# Fitting a nanobody to a head-tail connector protein

A phenylalanine sits on one helix of the head-tail connector protein from *Anaerotignum faecicola*, the only aromatic residue in the site explored here. Around it lie an exposed strand and a largely hydrophobic helical surface. The binding effects below may be plausible, but they and the structures were computed, never measured.

The target, possibly one domain of the full protein: MQKVVILMKLREVSAENLIRFAKIDDADEEPEVIEAIIEAGRKFVLSQTGLELEETDDKPDLAVAMLMVCADMYDNRSYETATGKAPSVNLAAQAIINQYCRNIL

The starting nanobody: EVQLVESGGGLVQAGGSLRLSCVASGITIDEGLYAWYRQPPGNERDWVATIMEEFILLADSVKGRFTVSRDNAKNTLYLQMNSLEPEDTATYYCWDVLNQIWGQGTLVTVSS

Computed backbone of the complex, before any changes:
């Protein structure tokens, strides 16, 4: 059965959220890596949207995009990638991000 | 050709329930990544929920009241909305995130 995750704000995405989302089994072995990925992922989303952090408080789907990006960073950082598998995850995160970059309704 | 069509919207009193459907044609609903968004009258579009293989992700504002499911045999996504509030009044859209296909929307009006 699928797990239910409640997402609120980009600023609130934590290492604990990433550990659950990406099913990271050995987070205690390299906690600095997880925290660095969280920081990089939040900065990436802010950079791609051009938004200030406060402007993201009412856009919780950006937290989904951040988690996807962070999970990809973790997978690529931890193991040699046989086929370079980031494109589909990046495309989904980018689709969410693109809603806020230039989309004026 | 490729379309998502929402239905099931309407007028309902506060506290009521509705189930929205999003029927795909020209593309198959599968274990991919799909979302529900809503746009209140005169306001920007808000994220409601995302369904993916292992997760249902919900906005905090609908926690405990809404859920998402899919029926692959009917090529359909569902949004079950319970305990509706006037603030839930909006046009609801489904979105195939990976293929970037939006539905045309279905209007939900919740009266107090």
């Amino acid at each position: 059965m699928q797990k239910v995750v409640i997402l609120m704000k980009l600023r609130e995405v934590s290492a604990e959220n990433l550990i659950r989302f990406a099913k990271i089994d050995d987070a205690d072995e390299e906690p600095e890596v997880i925290e660095a990925i969280i920081e990089a992922g939040r900065k990436f989303v802010l950079s791609q949207t051009g938004l200030e952090l406060e402007e993201t408080d009412d856009k919780p789907d950006l937290a989904v995009a951040m988690l996807m990006v962070c999970a990809d960073m973790y997978d690529n950082r931890s193991y040699e990638t046989a086929t370079g598998k980031a494109p589909s995850v990046n495309l989904a995160a980018q689709a969410i991000i693109n809603q806020y970059c230039r989309n004026i309704l | 050709e490729v379309q998502l069509v929402e239905s099931g919207g309407g007028l309902v009193q506060a506290g009521g329930s509705l189930r929205l459907s999003c029927v795909a044609s020209g593309i198959t609903i599968d274990e991919g990544l799909y979302a529900w968004y809503r746009q209140p009258p005169g306001n920007e579009r808000d994220w409601v929920a995302t369904i993916m293989e292992e997760f249902i992700l919900l906005a905090d504002s609908v926690k405990g009241r809404f859920t998402v499911s899919r029926d692959n045999a009917k090529n359909t996504l569902y949004l079950q909305m319970n305990s509706l509030e006037p603030e839930d009044t909006a046009t609801y859209y489904c979105w195939d995130v990976l293929n970037q296909i939006w539905g045309q929307g279905t209007l939900v009006t919740v009266s107090s």

Numbering runs sequentially along each chain, not by an antibody scheme. The binder's CDR2 initially paired with the target's strand, K3 to L7, while CDR3 rested on the target's helix around A92. A script chose the substitutions, all in the binder, applying each set to the baseline, the best design so far.

## Design 1: L58F + W95M

L58 in CDR2 lay against target V4 and I6, with backbone hydrogen bonds to V5 and L7. W95 in CDR3 covered target A95, I96 and Q99. Predicted binding was much weaker, and no reliable complex emerged. Methionine may be a poor replacement for tryptophan's broad face, though either substitution could be responsible.

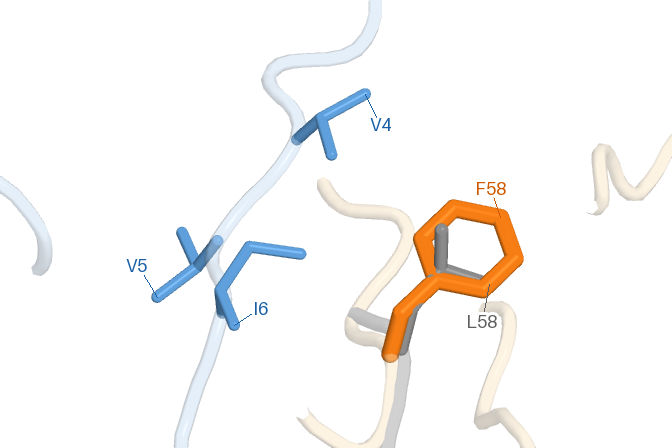
L58F beside target V4, V5 and I6, with the old side chain gray, the new one orange and target residues blue. Dashes in these pictures mark polar contacts in a single prediction; the text goes by what most predictions agree on, which may be fewer bonds.

## Design 2: M52N + E53Y + F55Y + I56R

In CDR2, M52 and E53 made backbone hydrogen bonds to target Q2, M52 and F55 touched target F21, and I56 paired with the strand. Predicted binding fell sharply, leaving the pose uncertain. Adding polar groups around a hydrophobic contact may have been costly.

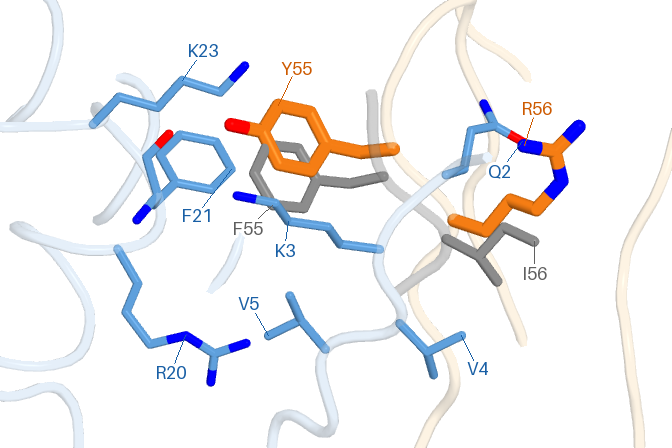
F55Y and I56R, overlaid on the earlier pose, near target Q2 to V5 and F21.

## Design 3: I51L + E53K + I56L + L57P

I51 and E53 contacted target Q2, I56 paired with target K3 and V5, and L57 leaned on target V5 and L7. The result was far weaker predicted binding, with no dependable pose. Proline is a natural suspect, since it lacks an amide hydrogen and distorts strands.

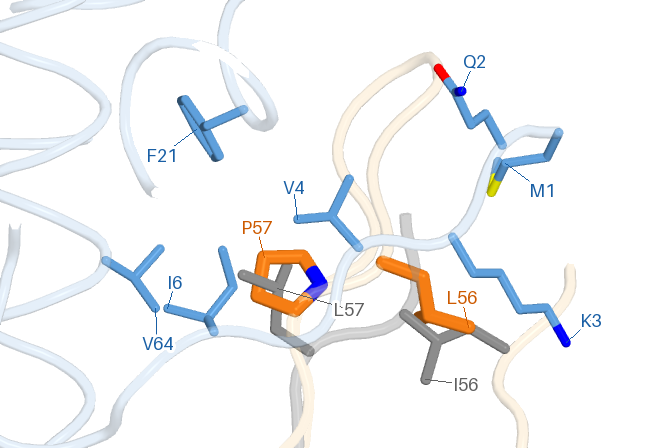
I56L and L57P near target K3, V4, F21 and V64.

## Design 4: I51F + F55R

I51 touched target Q2, and F55 lay across target K3, V5 and F21. Binding was predicted to be much weaker, and the nanobody could not be placed with confidence. Arginine may suit a hydrophobic spot flanked by lysine poorly, although the bulkier F51 could also have interfered.

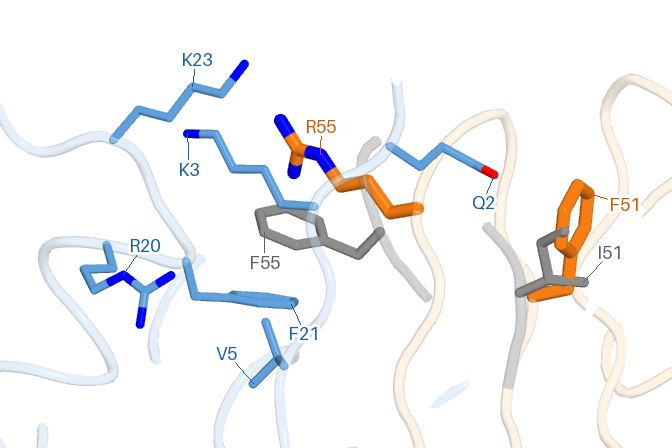
F55R and I51F, overlaid on the earlier pose, near target Q2, K3, V5 and F21.

## Design 5: E53L + L57V + L58I + V97K

E53, L57 and L58 lined the target's N-terminal segment, while V97 in CDR3 touched target A92. Predicted binding weakened greatly, without a trustworthy pose. Lysine may have brought an unpartnered charge to the nonpolar helix face, but the CDR2 substitutions cloud that reading.

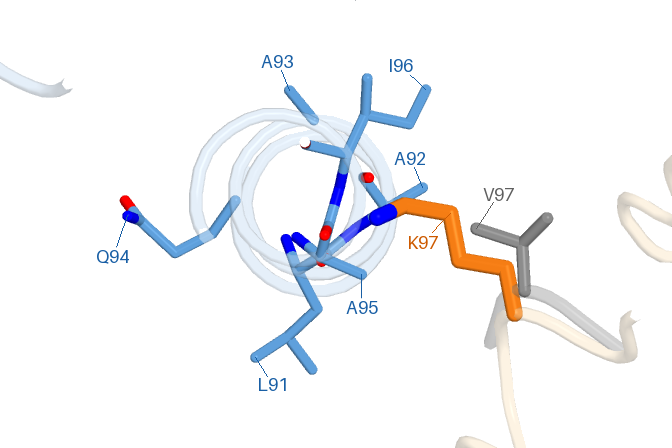
V97K, overlaid on the earlier pose, beside target A92, A95 and I96.

## Design 6: E53N + E54S + V97L + L98M

E53 bonded to target Q2, and E54 paired with target K3 and formed a salt bridge to K23. V97 and L98 both met target A92. Predicted binding was weaker.

N53 had no lasting contact, and S54 kept its backbone bond but lost the salt bridge. L97 reached target I96, M98 only grazed the target, and binder L33 left target M68. Removing both acids near a lysine plausibly contributed.

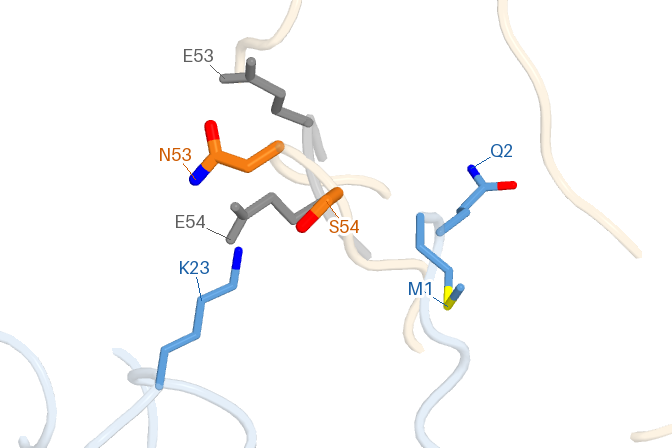
E54S and E53N near target M1, Q2 and K23.

## Design 7: E54R + L98F

E54 was the partner of target K23, and L98 rested on target A92. This pair made predicted binding far weaker and gave no convincing complex. Arginine facing lysine could turn attraction into repulsion, though the phenylalanine may share the blame.

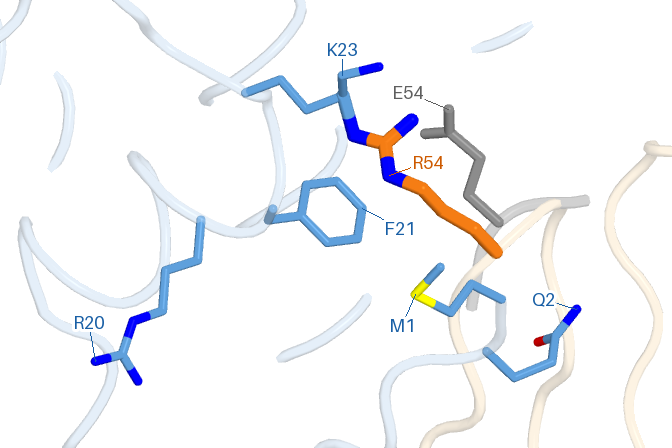
E54R near target Q2, R20, F21 and K23.

## Design 8: F55V + I56L

F55 touched target K3, V5 and F21, while I56 held target K3 and V5 through its backbone. Predicted binding was stronger, and this became the baseline.

V55 retained only the F21 contact. L56 kept the strand pairing and added side-chain contacts with target Q2 and V4. Leucine branches farther from the backbone than isoleucine, which may fit this spot better. Some contacts elsewhere faded, including binder M52's bond to target Q2, and neither substitution was tested alone.

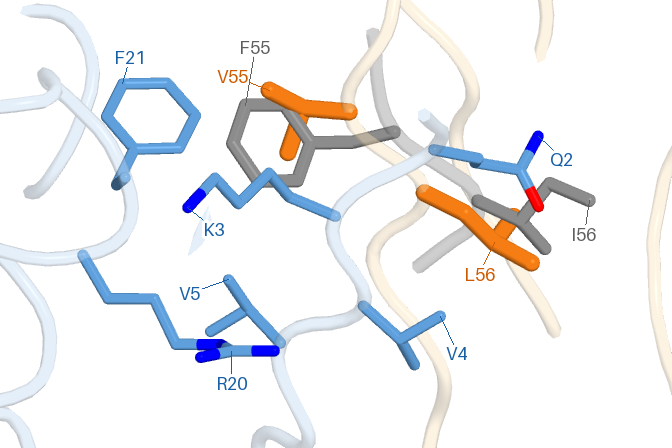
I56L and F55V beside target Q2, K3, V4, V5 and F21.

## Design 9: L33H + I51V + L58H + W95F

L33 in CDR1 touched target M68, I51 brushed target Q2, L58 lay on the target's strand, and W95 covered target A95, I96 and Q99. Predicted binding dropped steeply, and no pose was reliable. Polar histidines on hydrophobic surfaces, or a smaller ring at 95, could explain it.

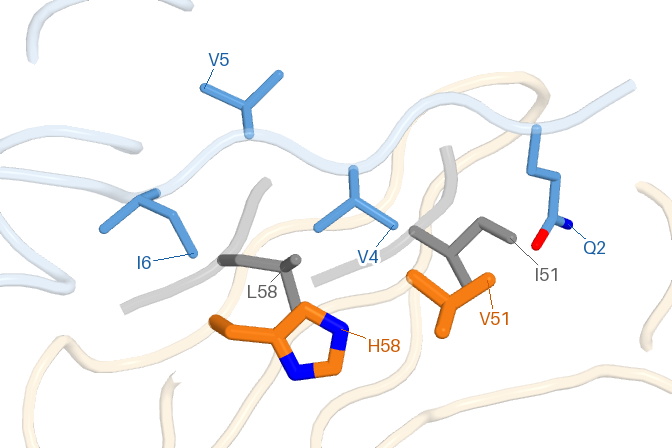
L58H and I51V near target Q2, V4, V5 and I6.

## Design 10: A59T + V97I

A59 in CDR2 skimmed target L7, and V97 touched target A92. Predicted binding was essentially unchanged, so the baseline stayed. T59 only brushed target L7 and P60, and I97 kept the A92 contact, suggesting that both positions had room for a slightly larger residue.

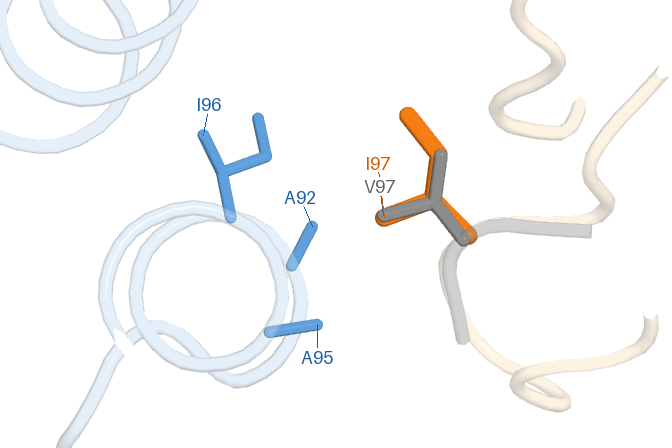
V97I beside target A92, A95 and I96.

## Design 11: L33V + Q100W

L33 met target M68, and Q100 in CDR3 met target A95. Predicted binding held about level, and neither substitution was kept. V33 traded M68 for target A92, while W100 spread over target A95, N98 and Q99. The added contacts brought no evident benefit, unless a loss at 33 offset them.

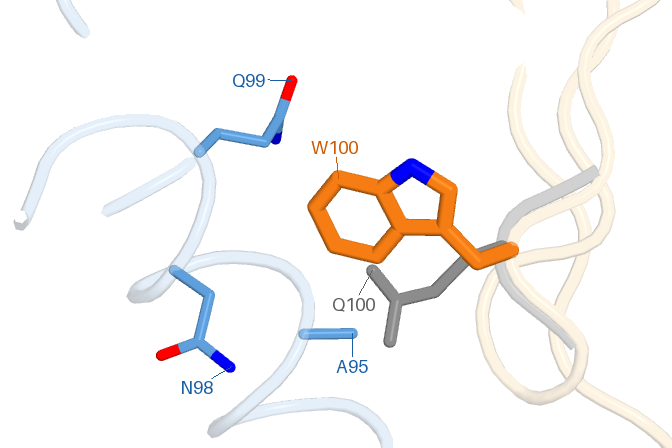
Q100W beside target A95, N98 and Q99.

## Design 12: T50A + M52V + W95M + L98Y

In the baseline, T50 touched target V64, M52 target F21, W95 the target's helix around I96, and L98 target L91 and A92. Much weaker binding was predicted.

V52 kept F21 and Y98 reached target M68, but A50 and binder L57 both lost target V64. M95 merely grazed target Q99. Thinner packing on the helices is a likely cause, in keeping with the earlier replacements of W95.

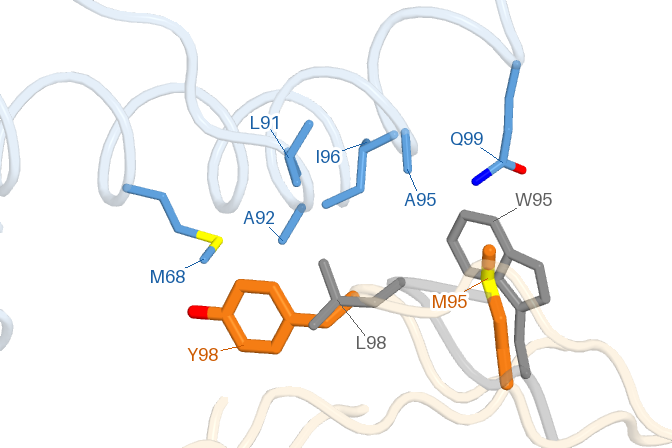
L98Y and W95M near target M68, A92, A95, I96 and Q99.

## Design 13: L56F + L98Y

L56 lay against target Q2 and V4, and L98 against target L91 and A92. Predicted binding came out weaker. F56 preserved the backbone pairing but lost V4, and Y98 lost L91. The rigid rings may have fitted these surfaces less closely than leucine did.

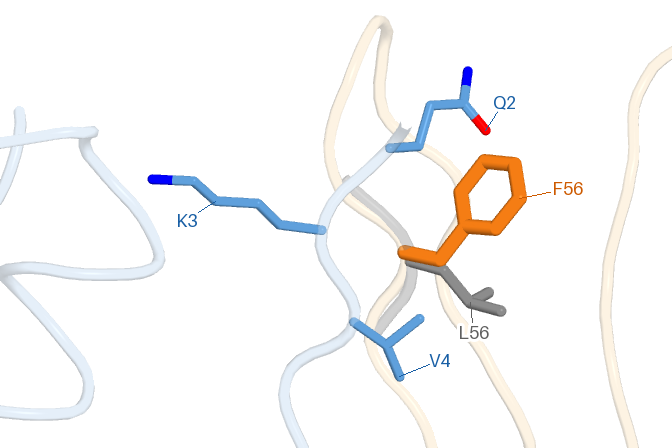
L56F beside target Q2, K3 and V4.

## Design 14: I51D + L58D

I51 had only a glancing contact with target Q2, whereas L58 both covered and hydrogen-bonded to the target's strand. Predicted binding suffered a large loss.

D51 made no stable contact. D58 lost the backbone bonds and only brushed target L7, and binder V55 left target F21. Aspartate is charged and a poor strand former, so either substitution may have unsettled CDR2.

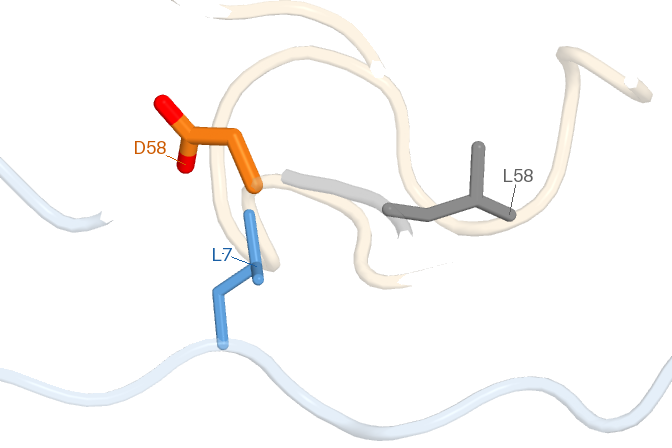
L58D near target L7, with the old binder overlaid on the new pose.

## Design 15: L33I + T50G + L57K + L58G

L33 touched target M68 and T50 target V64. L57 nestled among target V5, L7, F21 and V64, next to the strand-pairing L58. Predicted binding was far weaker, with no credible pose. Lysine in that hydrophobic cluster, along with flexible glycines, probably undermined the pairing.

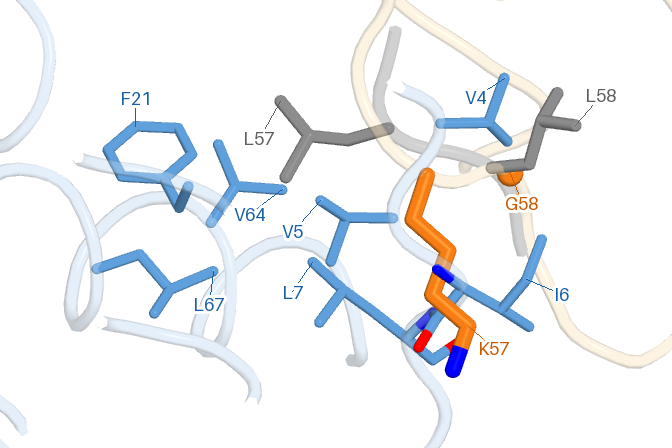
L57K and L58G, overlaid on the earlier pose, near target V4 to L7, F21 and V64.

## Design 16: L33Y + E54D + V97I + L98D

L33 touched target M68, and E54 now held only its backbone bond to target K3. V97 met target A92, and L98 target L91 and A92. Stronger binding was predicted, and all four substitutions entered the baseline.

Y33 spanned target F21, M68 and A92. D54 and the unchanged E53 formed salt bridges with target K23, and binder T67 bonded to target Q2. I97 added target I96, while D98 scarcely met the target. The bridging ring and the charge pairing are plausible contributors, though no substitution was isolated.

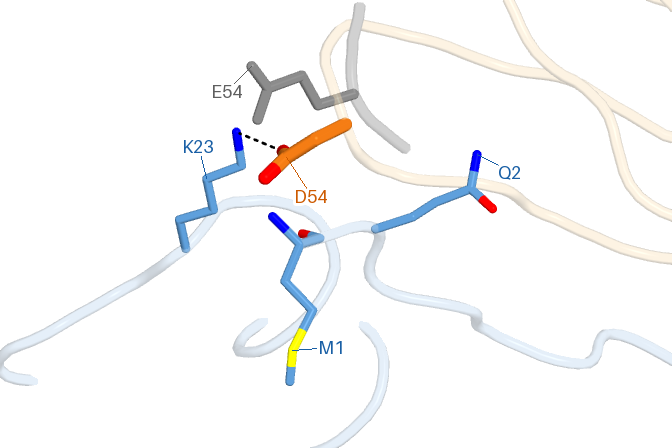
E54D near target M1, Q2 and K23.

## Design 17: M52F + L58S

M52 touched target F21, and L58 covered target V4 and I6 while pairing with V5 and L7. Predicted binding barely moved, and the baseline stood.

F52 kept F21, and S58 gave up the side-chain contacts but retained the backbone bonds. Binder T67 lost its bond to target Q2. Unless F52 compensated, the backbone at 58 may matter more than the leucine, so earlier losses cannot simply be blamed on removing its side chain.

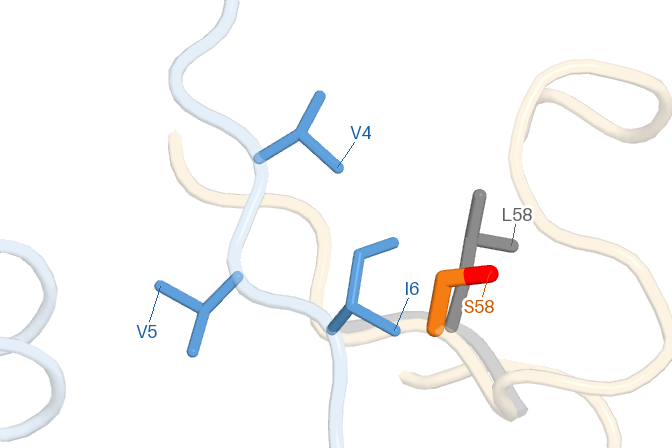
L58S beside target V4, V5 and I6.

## Design 18: Y33D + L56V

Y33 bridged target F21, M68 and A92, and L56 touched target Q2 and V4. Predicted binding became much weaker.

D33 only skimmed A92, and V56 lost V4 while staying paired with the strand. Binder M52 gained target M68, but E53 lost its salt bridge and I97 lost target I96. Swapping a ring for a charge on a hydrophobic patch, and shortening residue 56, could both have hurt.

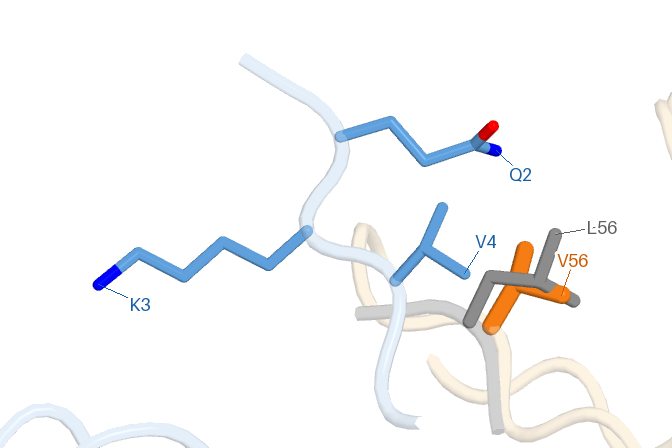
L56V beside target Q2, K3 and V4.

## What this target wants from a binder

Design 16 was best overall, with a confidently modelled interface and far stronger predicted binding than the start. It carried L33Y + E54D + F55V + I56L + V97I + L98D.

Its sequence: EVQLVESGGGLVQAGGSLRLSCVASGITIDEGYYAWYRQPPGNERDWVATIMEDVLLLADSVKGRFTVSRDNAKNTLYLQMNSLEPEDTATYYCWDIDNQIWGQGTLVTVSS

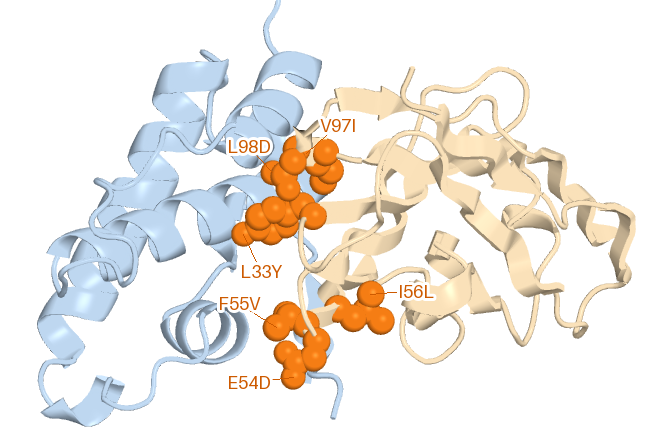
The final complex, with the target pale blue, the binder pale orange and side chains that differ from the start as orange spheres.

The predictions favor a CDR2 that extends the target's strand through backbone bonds at binder positions 54, 56 and 58. Leucine suited 56, where it reached target V4, and 57, where it joined the cluster around target F21. Valine sufficed at 55, and acids at 53 and 54 complemented target K23.

On the helices, the predictions favor tyrosine at binder position 33, tryptophan at 95 and a branched hydrophobic residue at 97. Position 98 did not appear to need a hydrophobic side chain. Framework Y37 and W47, never varied, held the region around target D61.

The predictions argue against proline or glycine in the pairing strand, positive charge near target K23, charges on the hydrophobic patches, and shrinking W95. Because every design combined substitutions, each of these preferences remains an inference.